User: The target is a bacterial BadM/Rrf2 family transcriptional regulator.

Target sequence: MQLTRFTDVSLRVLMHLARLAPHEQATTQDIAARYNVPYNHLNKAVHHLSKAGWITSSRGRGGGIRLAVAPGELRIGEVVRSTEPPGDVVDCFSQTCPLRFACALKCALDEAHRAFYARLDEYTLADVAGNPGQALLELA

Starting binder: ESFKEKLKKLSLKELYELYKKLRDEIEYFDEDYDYVYNALRKRTKEEYKEDRDEVEEFIKENVGEDATLEDYLNQFYTNDEIDEFYAEVNQ

Backbone model:
């Protein structure tokens, strides 16, 4: 299973913003340049994330983007579910499954697909964008 | 090729509506989005050179009553590209 480029770009934006200081902003063009993403592709991802309520953008030359939610409150599974195509493993209703073996394979694939998202739901944006090593060793 | 030629027949308003539709309704990157994006960049510049007031009125009506030219341009241009836009259209 490979994630789409749209998911990859969207996650890069979120992880970059999660590393900013509170109230600090980044420009879309700086993020696009940093990750070698075409400006129009970054803008599309930013628009999606803004519609989902996960980032806030401000207009104009001096404007930027920042997280609208705490990184510890955003689950990676929520993000990936919103940026990946909806359910599409196998369409059982468009084909009859006369063989028990073929039906079992579809059920296994659907379960694996759900397990993929269930595992991502165990991680927050803070978990994947956080400060390595030092964050794990510290107590406030 | 065929899609690109069809875009040339659209008004600036029709291009902008199509851009928003492709931006909002598709959670993946495709060539049509890229083509419309580039068409808007070119058409905005051409039409601004021809009739600045008409483009600014278009922006008020379709982007927002308080939206500036830069608010609109930032959808398609980086800050450096906006500087180049001003240099070109003010000649």
């Amino acid at each position: 299973m490979q994630l789409t480029r749209f998911t990859d770009v969207s996650l890069r934006v979120l992880m970059h913003l999660a590393r900013l200081a509170p109230h600090e902003q980044a420009t879309t063009q700086d993020i696009a340049a940093r990750y070698n993403v075409p400006y129009n592709h970054l803008n599309k991802a930013v628009h999606h994330l803004s519609k989902a309520g996960w980032i806030t953008s401000s207009r104009g030359r001096g404007g930027g983007i920042r997280l609208a939610v705490a990184p510890g409150e955003l689950r990676i599974g929520e993000v990936v579910r919103s940026t990946e195509p909806p359910g599409d493993v196998v369409d059982c209703f468009s084909q009859t499954c006369p063989l028990r073996f073929a039906c079992a394979l579809k059920c296994a694939l659907d379960e694996a697909h759900r397990a993929f998202y269930a595992r991502l739901d165990e991680y927050t944006l803070a978990d994947v964008a956080g400060n390595p090593g030092q964050a794990l060793l510290e107590l406030a | 090729e065929s899609f690109k030629e069809k875009l040339k027949k659209l008004s600036l308003k029709e291009l902008y509506e199509l851009y928003k539709k492709l931006r909002d309704e598709i959670e993946y990157f495709d060539e049509d989005y890229d083509y419309v994006y580039n068409a808007l960049r070119k058409r905005t510049k051409e039409e601004y050179k021809e009739d600045r007031d008409e483009v600014e009125e278009f922006i008020k009506e379709n982007v927002g009553e308080d939206a500036t030219l830069e608010d609109y341009l930032n959808q398609f241009y980086t800050n450096d590209e906006i500087d180049e836009f001003y240099a070109e259209v003010n000649q």

All structures and binding effects here are model predictions, not experimental findings.

Does putting tryptophan in place of the binder's Ala67 and aspartate in place of Glu70 disrupt association with the target?

Expert: No, association is predicted to be promoted, and this variant becomes the reference. Loop residue Ala67 only grazes the target's Arg59, whereas tryptophan rests against it, plausibly because a broad ring suits arginine's flat, charged end. In the fifth helix, the shorter Asp70 still touches the target's Arg61 but loses the salt bridge. Neither replacement can be credited alone.

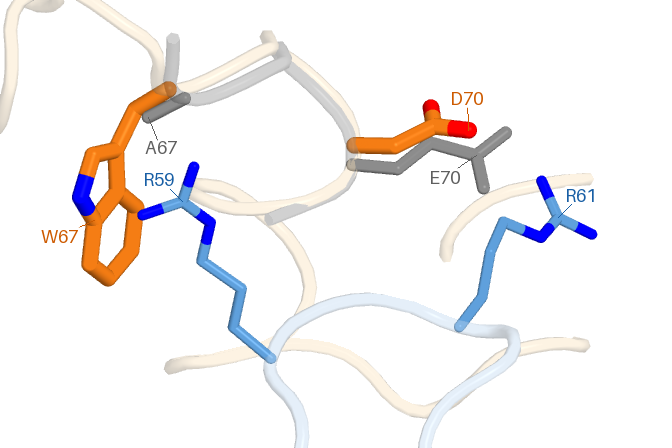
Trp67 and Asp70 with Arg59 and Arg61, with old side chains gray, new ones orange and target residues blue. Dashes in these pictures mark polar contacts in a single prediction; some don't hold up in repeat predictions, and the text doesn't count them.

User: Do glutamate in place of Asp34 and phenylalanine in place of Tyr37, in the third helix, leave binding unchanged?

Expert: No, predicted binding goes down. Asp34 hydrogen-bonds to the target's Asn40 and His41, while glutamate merely brushes Asn40. Phe37 keeps tyrosine's contact with Asn40. The likelier culprit is the longer acid, which may overshoot its partners.

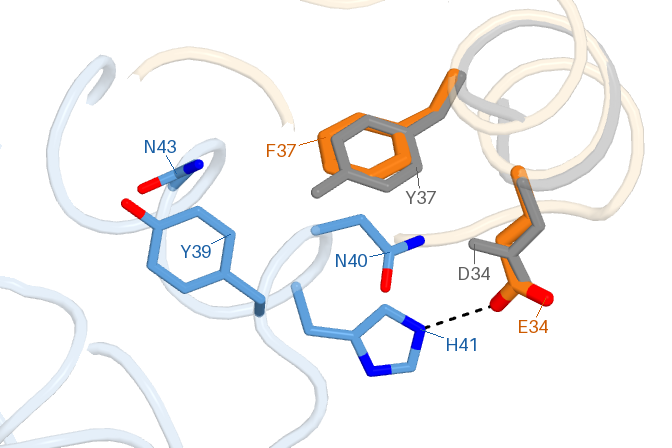
Glu34 and Phe37 near the target's Asn40 and His41.

User: Do tryptophan in place of Tyr28 and histidine in place of Tyr33 make this a weaker binder?

Expert: Yes, much weaker in the prediction. Loop position 28 loses its backbone hydrogen bond to the target's Lys44. In the third helix, Tyr33 lies against the target's Asn40 and Lys44 and hydrogen-bonds to Asn40's backbone. Histidine, perhaps too short, retains only the contact with Asn40.

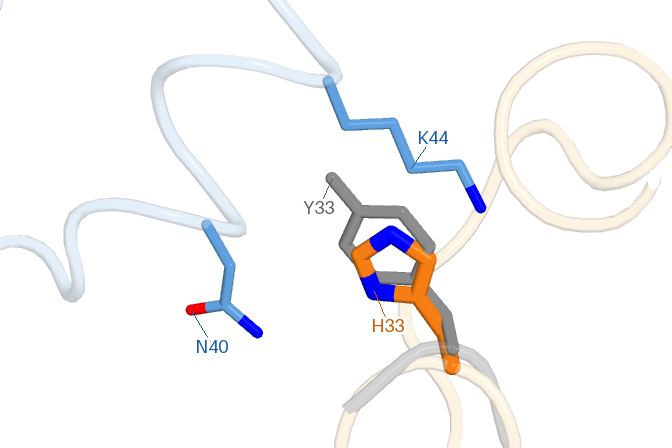
His33 beside the target's Asn40 and Lys44.

User: What is the binding consequence of valine in place of Ile26, leucine in place of Trp67 and tyrosine in place of Asp83?

Expert: Decline, as modelled. Val26 preserves a loop backbone bond to the target's Lys44, and Leu67 still meets its Arg59, though without an aromatic face. Tyr83, in the sixth helix, gives up a salt bridge to the target's Arg61. Weaker engagement of either arginine could be responsible.

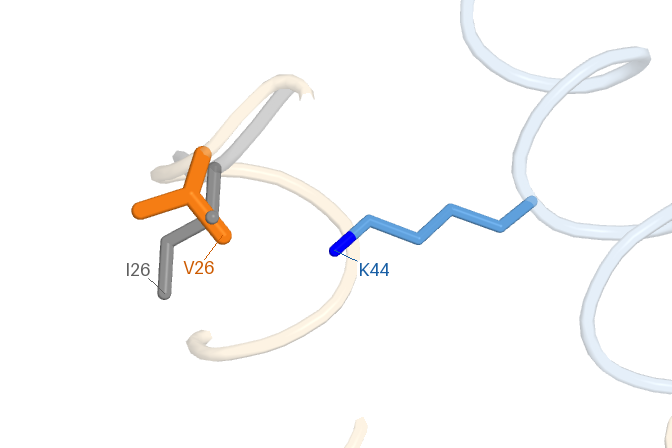
Val26 beside the target's Lys44.

User: Would you expect serine in place of Ile26 and proline in place of Glu27 to help engage the target?

Expert: Yes, they should help, and both enter the reference. Ser26 keeps the backbone bond to the target's Lys44. Glu27 touches the target's Phe6 and His48, while proline sits against Phe6 and Thr83. Its nonpolar ring may suit Phe6 better and stiffen the loop.

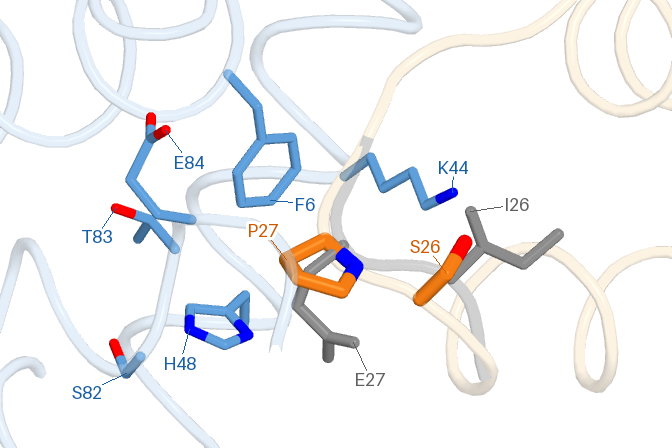
Ser26 and Pro27 near the target's Phe6, Lys44, His48 and Thr83.

User: Would tyrosine in place of Phe29, phenylalanine in place of Asp71 and threonine in place of Ile82 tighten or loosen the grip?

Expert: Loosen it, the predictions say. Loop residue Phe29 nestles among the target's Arg5, Phe6, Val9, His41 and Lys44. Tyrosine adds a hydrogen bond to His41's backbone but loses Val9. Phe71, in the fifth helix, cannot keep aspartate's salt bridge to the target's Arg59, and Thr82, in the sixth, largely lets go of its Arg61. Any of these could contribute.

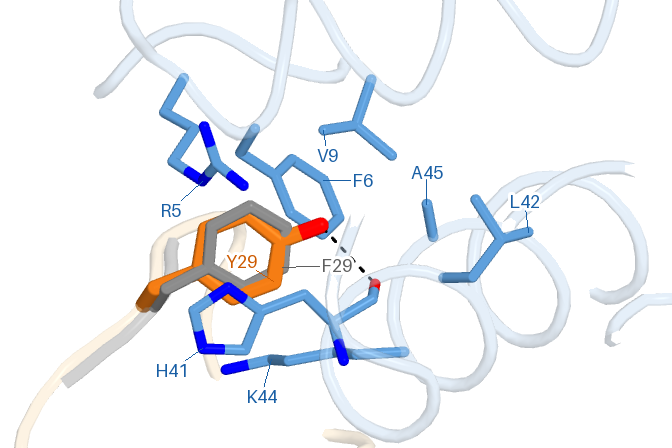
Tyr29 among the target's Arg5, Phe6, Val9, His41 and Lys44.

User: Do tryptophan in place of Asp71 and glutamine in place of Asp83 disrupt association?

Expert: Yes, predicted association suffers. Trp71 leans on the target's Arg59 and Gly60, and Gln83 hardly reaches its Arg61, so both salt bridges vanish. The binder's Asp66 and Asp70 also lose hold of these arginines. Added bulk apparently cannot make up for the lost charge.

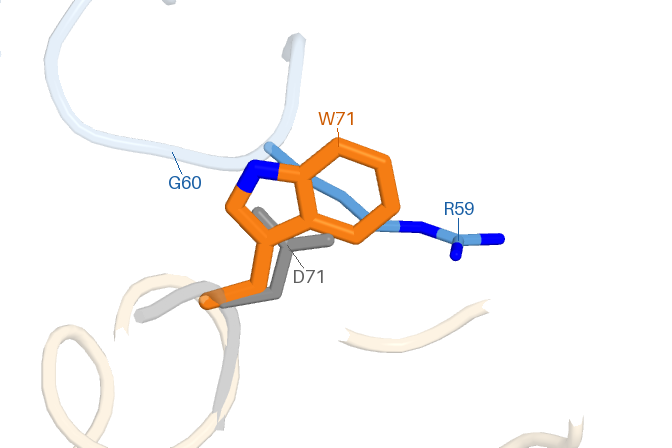
Trp71 beside the target's Arg59 and Gly60.

User: Do glutamine in place of Asp24 and arginine in place of Tyr33 leave binding unchanged?

Expert: No, computed binding falls sharply, and the binder docks differently. Position 24, in the second helix, loses its hydrogen bond to the target's His47. Arg33 abandons tyrosine's partners, Asn40 and Lys44, for a salt bridge with the target's Glu24. A positive charge is probably unwelcome beside Lys44.

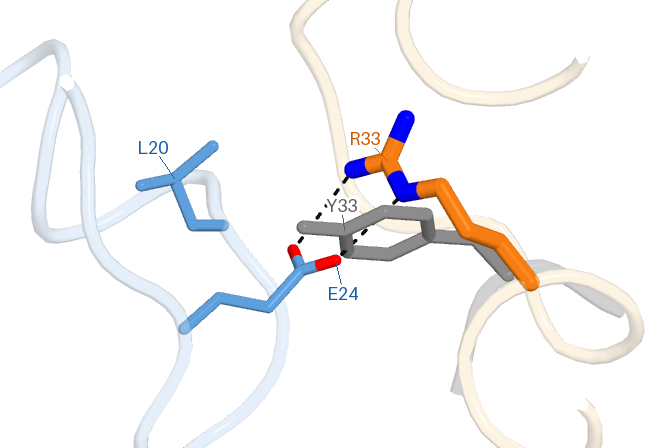
Arg33 near the target's Leu20 and Glu24, with the old binder laid onto the new pose.

User: Might leucine in place of Arg23 and alanine in place of Asp83 weaken the binder?

Expert: It is predicted to be about equivalent, so the reference stands. In the second helix, leucine loses arginine's hydrogen bond to the target's His47 but lies against His47 and Lys44. Ala83 leaves the target's Arg61, while the binder's Asp24 gains a salt bridge to the target's Lys51. Gains may offset losses, but the Asp83 bridge looks dispensable here.

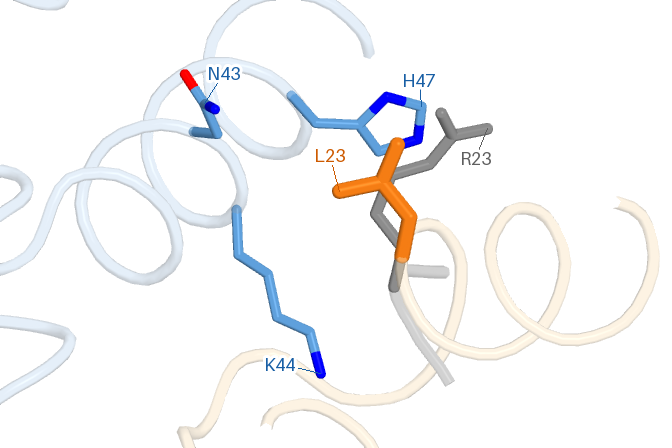
Leu23 beside the target's Lys44 and His47.

User: Give me a verdict on the effect of aspartate in place of Tyr28, serine in place of Asp30 and asparagine in place of Tyr37.

Expert: Improvement, by prediction, and all three join the reference. Asp28 keeps the backbone bond to the target's Lys44 and adds a salt bridge to it. Loop position 30 has no lasting contact either way, and Asn37 still touches the target's Asn40. The binder's Asp24 also pairs with the target's Lys51, and its Tyr77 makes a backbone bond to the target's Tyr39. Charge matching may help, though no replacement is isolated.

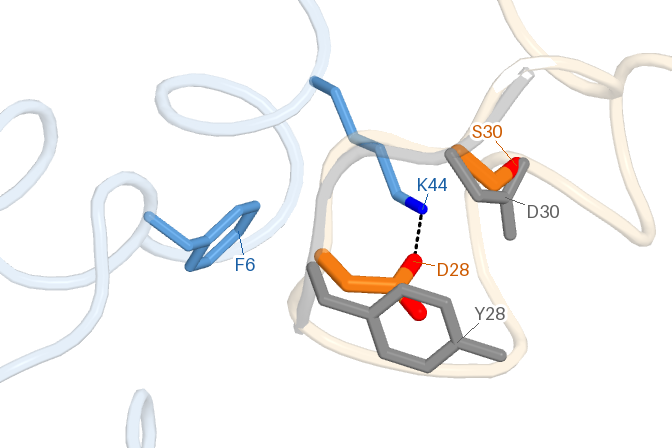
Asp28 and Ser30 near the target's Phe6 and Lys44.

User: Should arginine in place of Phe29 and isoleucine in place of Asp71 help engagement?

Expert: No, they should hinder it severely, and no reliable bound arrangement emerges. Arginine would bring positive charge to phenylalanine's partly nonpolar site, near the target's Arg5 and Lys44, while isoleucine cannot form a salt bridge with its Arg59. Both are plausible causes.

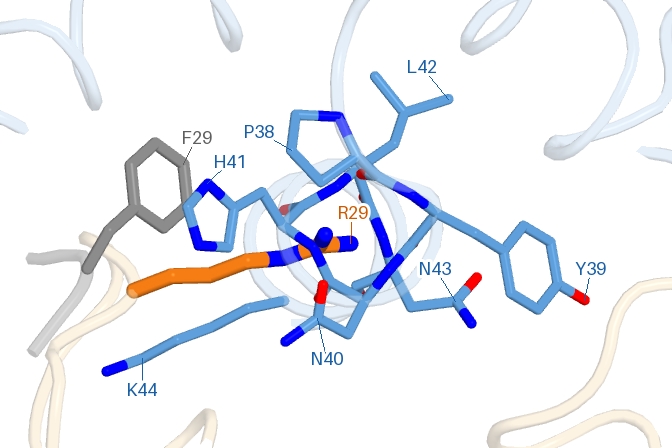
Arg29 near the target's His41 and Lys44, with the variant laid onto the earlier design's pose.

User: Would glutamate in place of Asp28 and aspartate in place of Asn79 tighten or loosen the grip?

Expert: Likely neither, as computed, so the reference stays. Glu28 keeps the backbone bond to the target's Lys44 but loses the salt bridge, suggesting that the bridge alone is not decisive. In the sixth helix, Asp79 sits against the target's Gln29 and Arg61, much as the similarly shaped asparagine does.

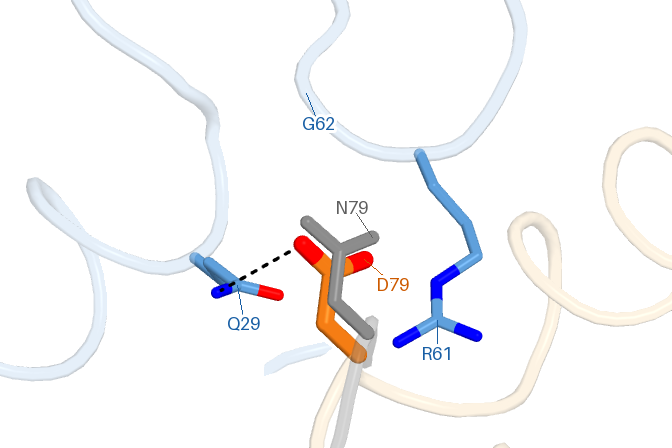
Asp79 beside the target's Gln29 and Arg61.

User: Do alanine in place of Arg23 and glycine in place of Asp34 disrupt association?

Expert: Yes, badly in the prediction, leaving no trustworthy placement. The side chains that hydrogen-bond to the target's His47, Asn40 and His41 are gone, and glycine may also destabilize the third helix. Since leucine seems tolerated at 23, losing Asp34 or losing bulk at 23 may matter more than arginine's charge.

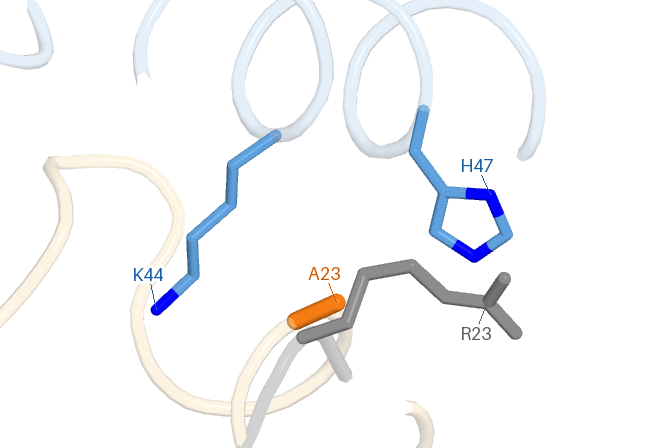
Ala23 near the target's Lys44 and His47, with the variant laid onto the earlier design's pose.

User: Is binding unchanged with tryptophan in place of Asp66 and histidine in place of Phe76?

Expert: No, predicted binding drops steeply, with no dependable docking. Tryptophan removes the salt bridge from loop residue Asp66 to the target's Arg59. Phe76, in the fifth helix, only skims the target's Tyr39, so its contacts explain little; it might instead support the binder's fold.

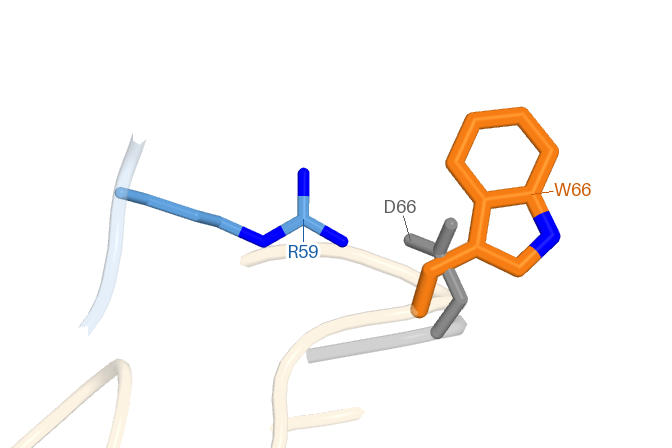
Trp66 near the target's Arg59, with the variant laid onto the earlier design's pose.

User: Do tyrosine in place of Phe29, lysine in place of Asp70 and arginine in place of Gln75 make a weaker binder?

Expert: Yes, a far weaker one is predicted, and its position is uncertain. In the reference, Asp70 touches the target's Arg61, and Gln75 makes a backbone bond to its Asn43. New positive charges on this helix may repel the target's arginines. Tyrosine also adds a hydroxyl near the target's nonpolar Val9, but its share is unclear.

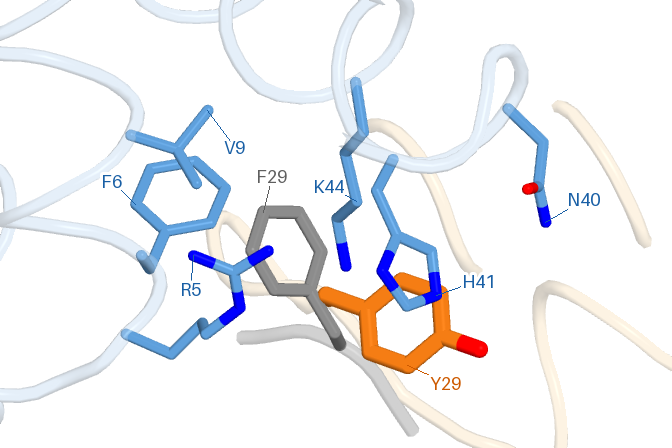
Tyr29 near the target's Phe6, Val9 and His41, with the variant laid onto the earlier design's pose.

User: What verdict describes aspartate in place of Pro27, serine in place of Asp32 and alanine in place of Trp67?

Expert: Decline, in the model. Asp27 swaps proline's contacts with the target's Phe6 and Thr83 for a salt bridge to its Lys44, which the binder's Ser26 and Asp28 release as the loop's contacts shift. Ala67 loses the target's Arg59, and position 32, in the third helix, has no stable contact either way. The new bridge apparently cannot repay these losses.

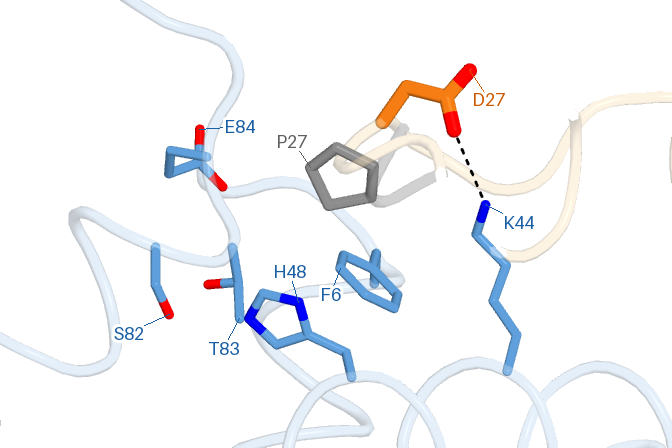
Asp27 near the target's Phe6, Lys44 and Thr83.

User: Which design is best overall, and what does this target want?

Expert: The best carries Ser26, Pro27, Asp28, Ser30, Asn37, Trp67 and Asp70. It is predicted to bind far better than the start, with a confidently modelled interface.

Final binder: ESFKEKLKKLSLKELYELYKKLRDESPDFSEDYDYVNNALRKRTKEEYKEDRDEVEEFIKENVGEDWTLDDYLNQFYTNDEIDEFYAEVNQ

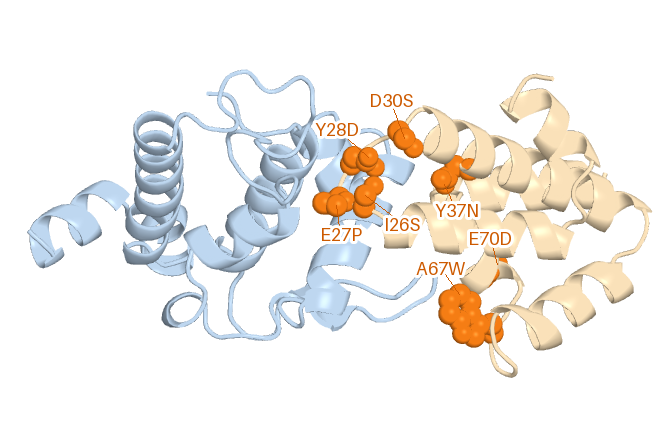
The final complex, with the target pale blue, the binder pale orange and side chains that differ from the start as orange spheres.

Expert: Because replacements come in groups, single-position preferences are inferences. The predictions favor phenylalanine at binder position 29, by the target's Phe6 and Val9, and tyrosine at 33 with a short acid at 34, by its Asn40 and His41. They also favor a loop with Pro27 whose backbone holds the target's Lys44, and a sizable side chain at 23 with aspartate at 24, by its His47 and Lys51.

Around the target's Arg59 and Arg61, they favor aspartates at binder positions 66, 70 and 71 and tryptophan at 67, while 79 accepts asparagine or aspartate. They argue against adding positive charge near this basic surface, trading the acids at 66 and 71 for hydrophobic bulk, or altering Phe29, Tyr33 and Asp34.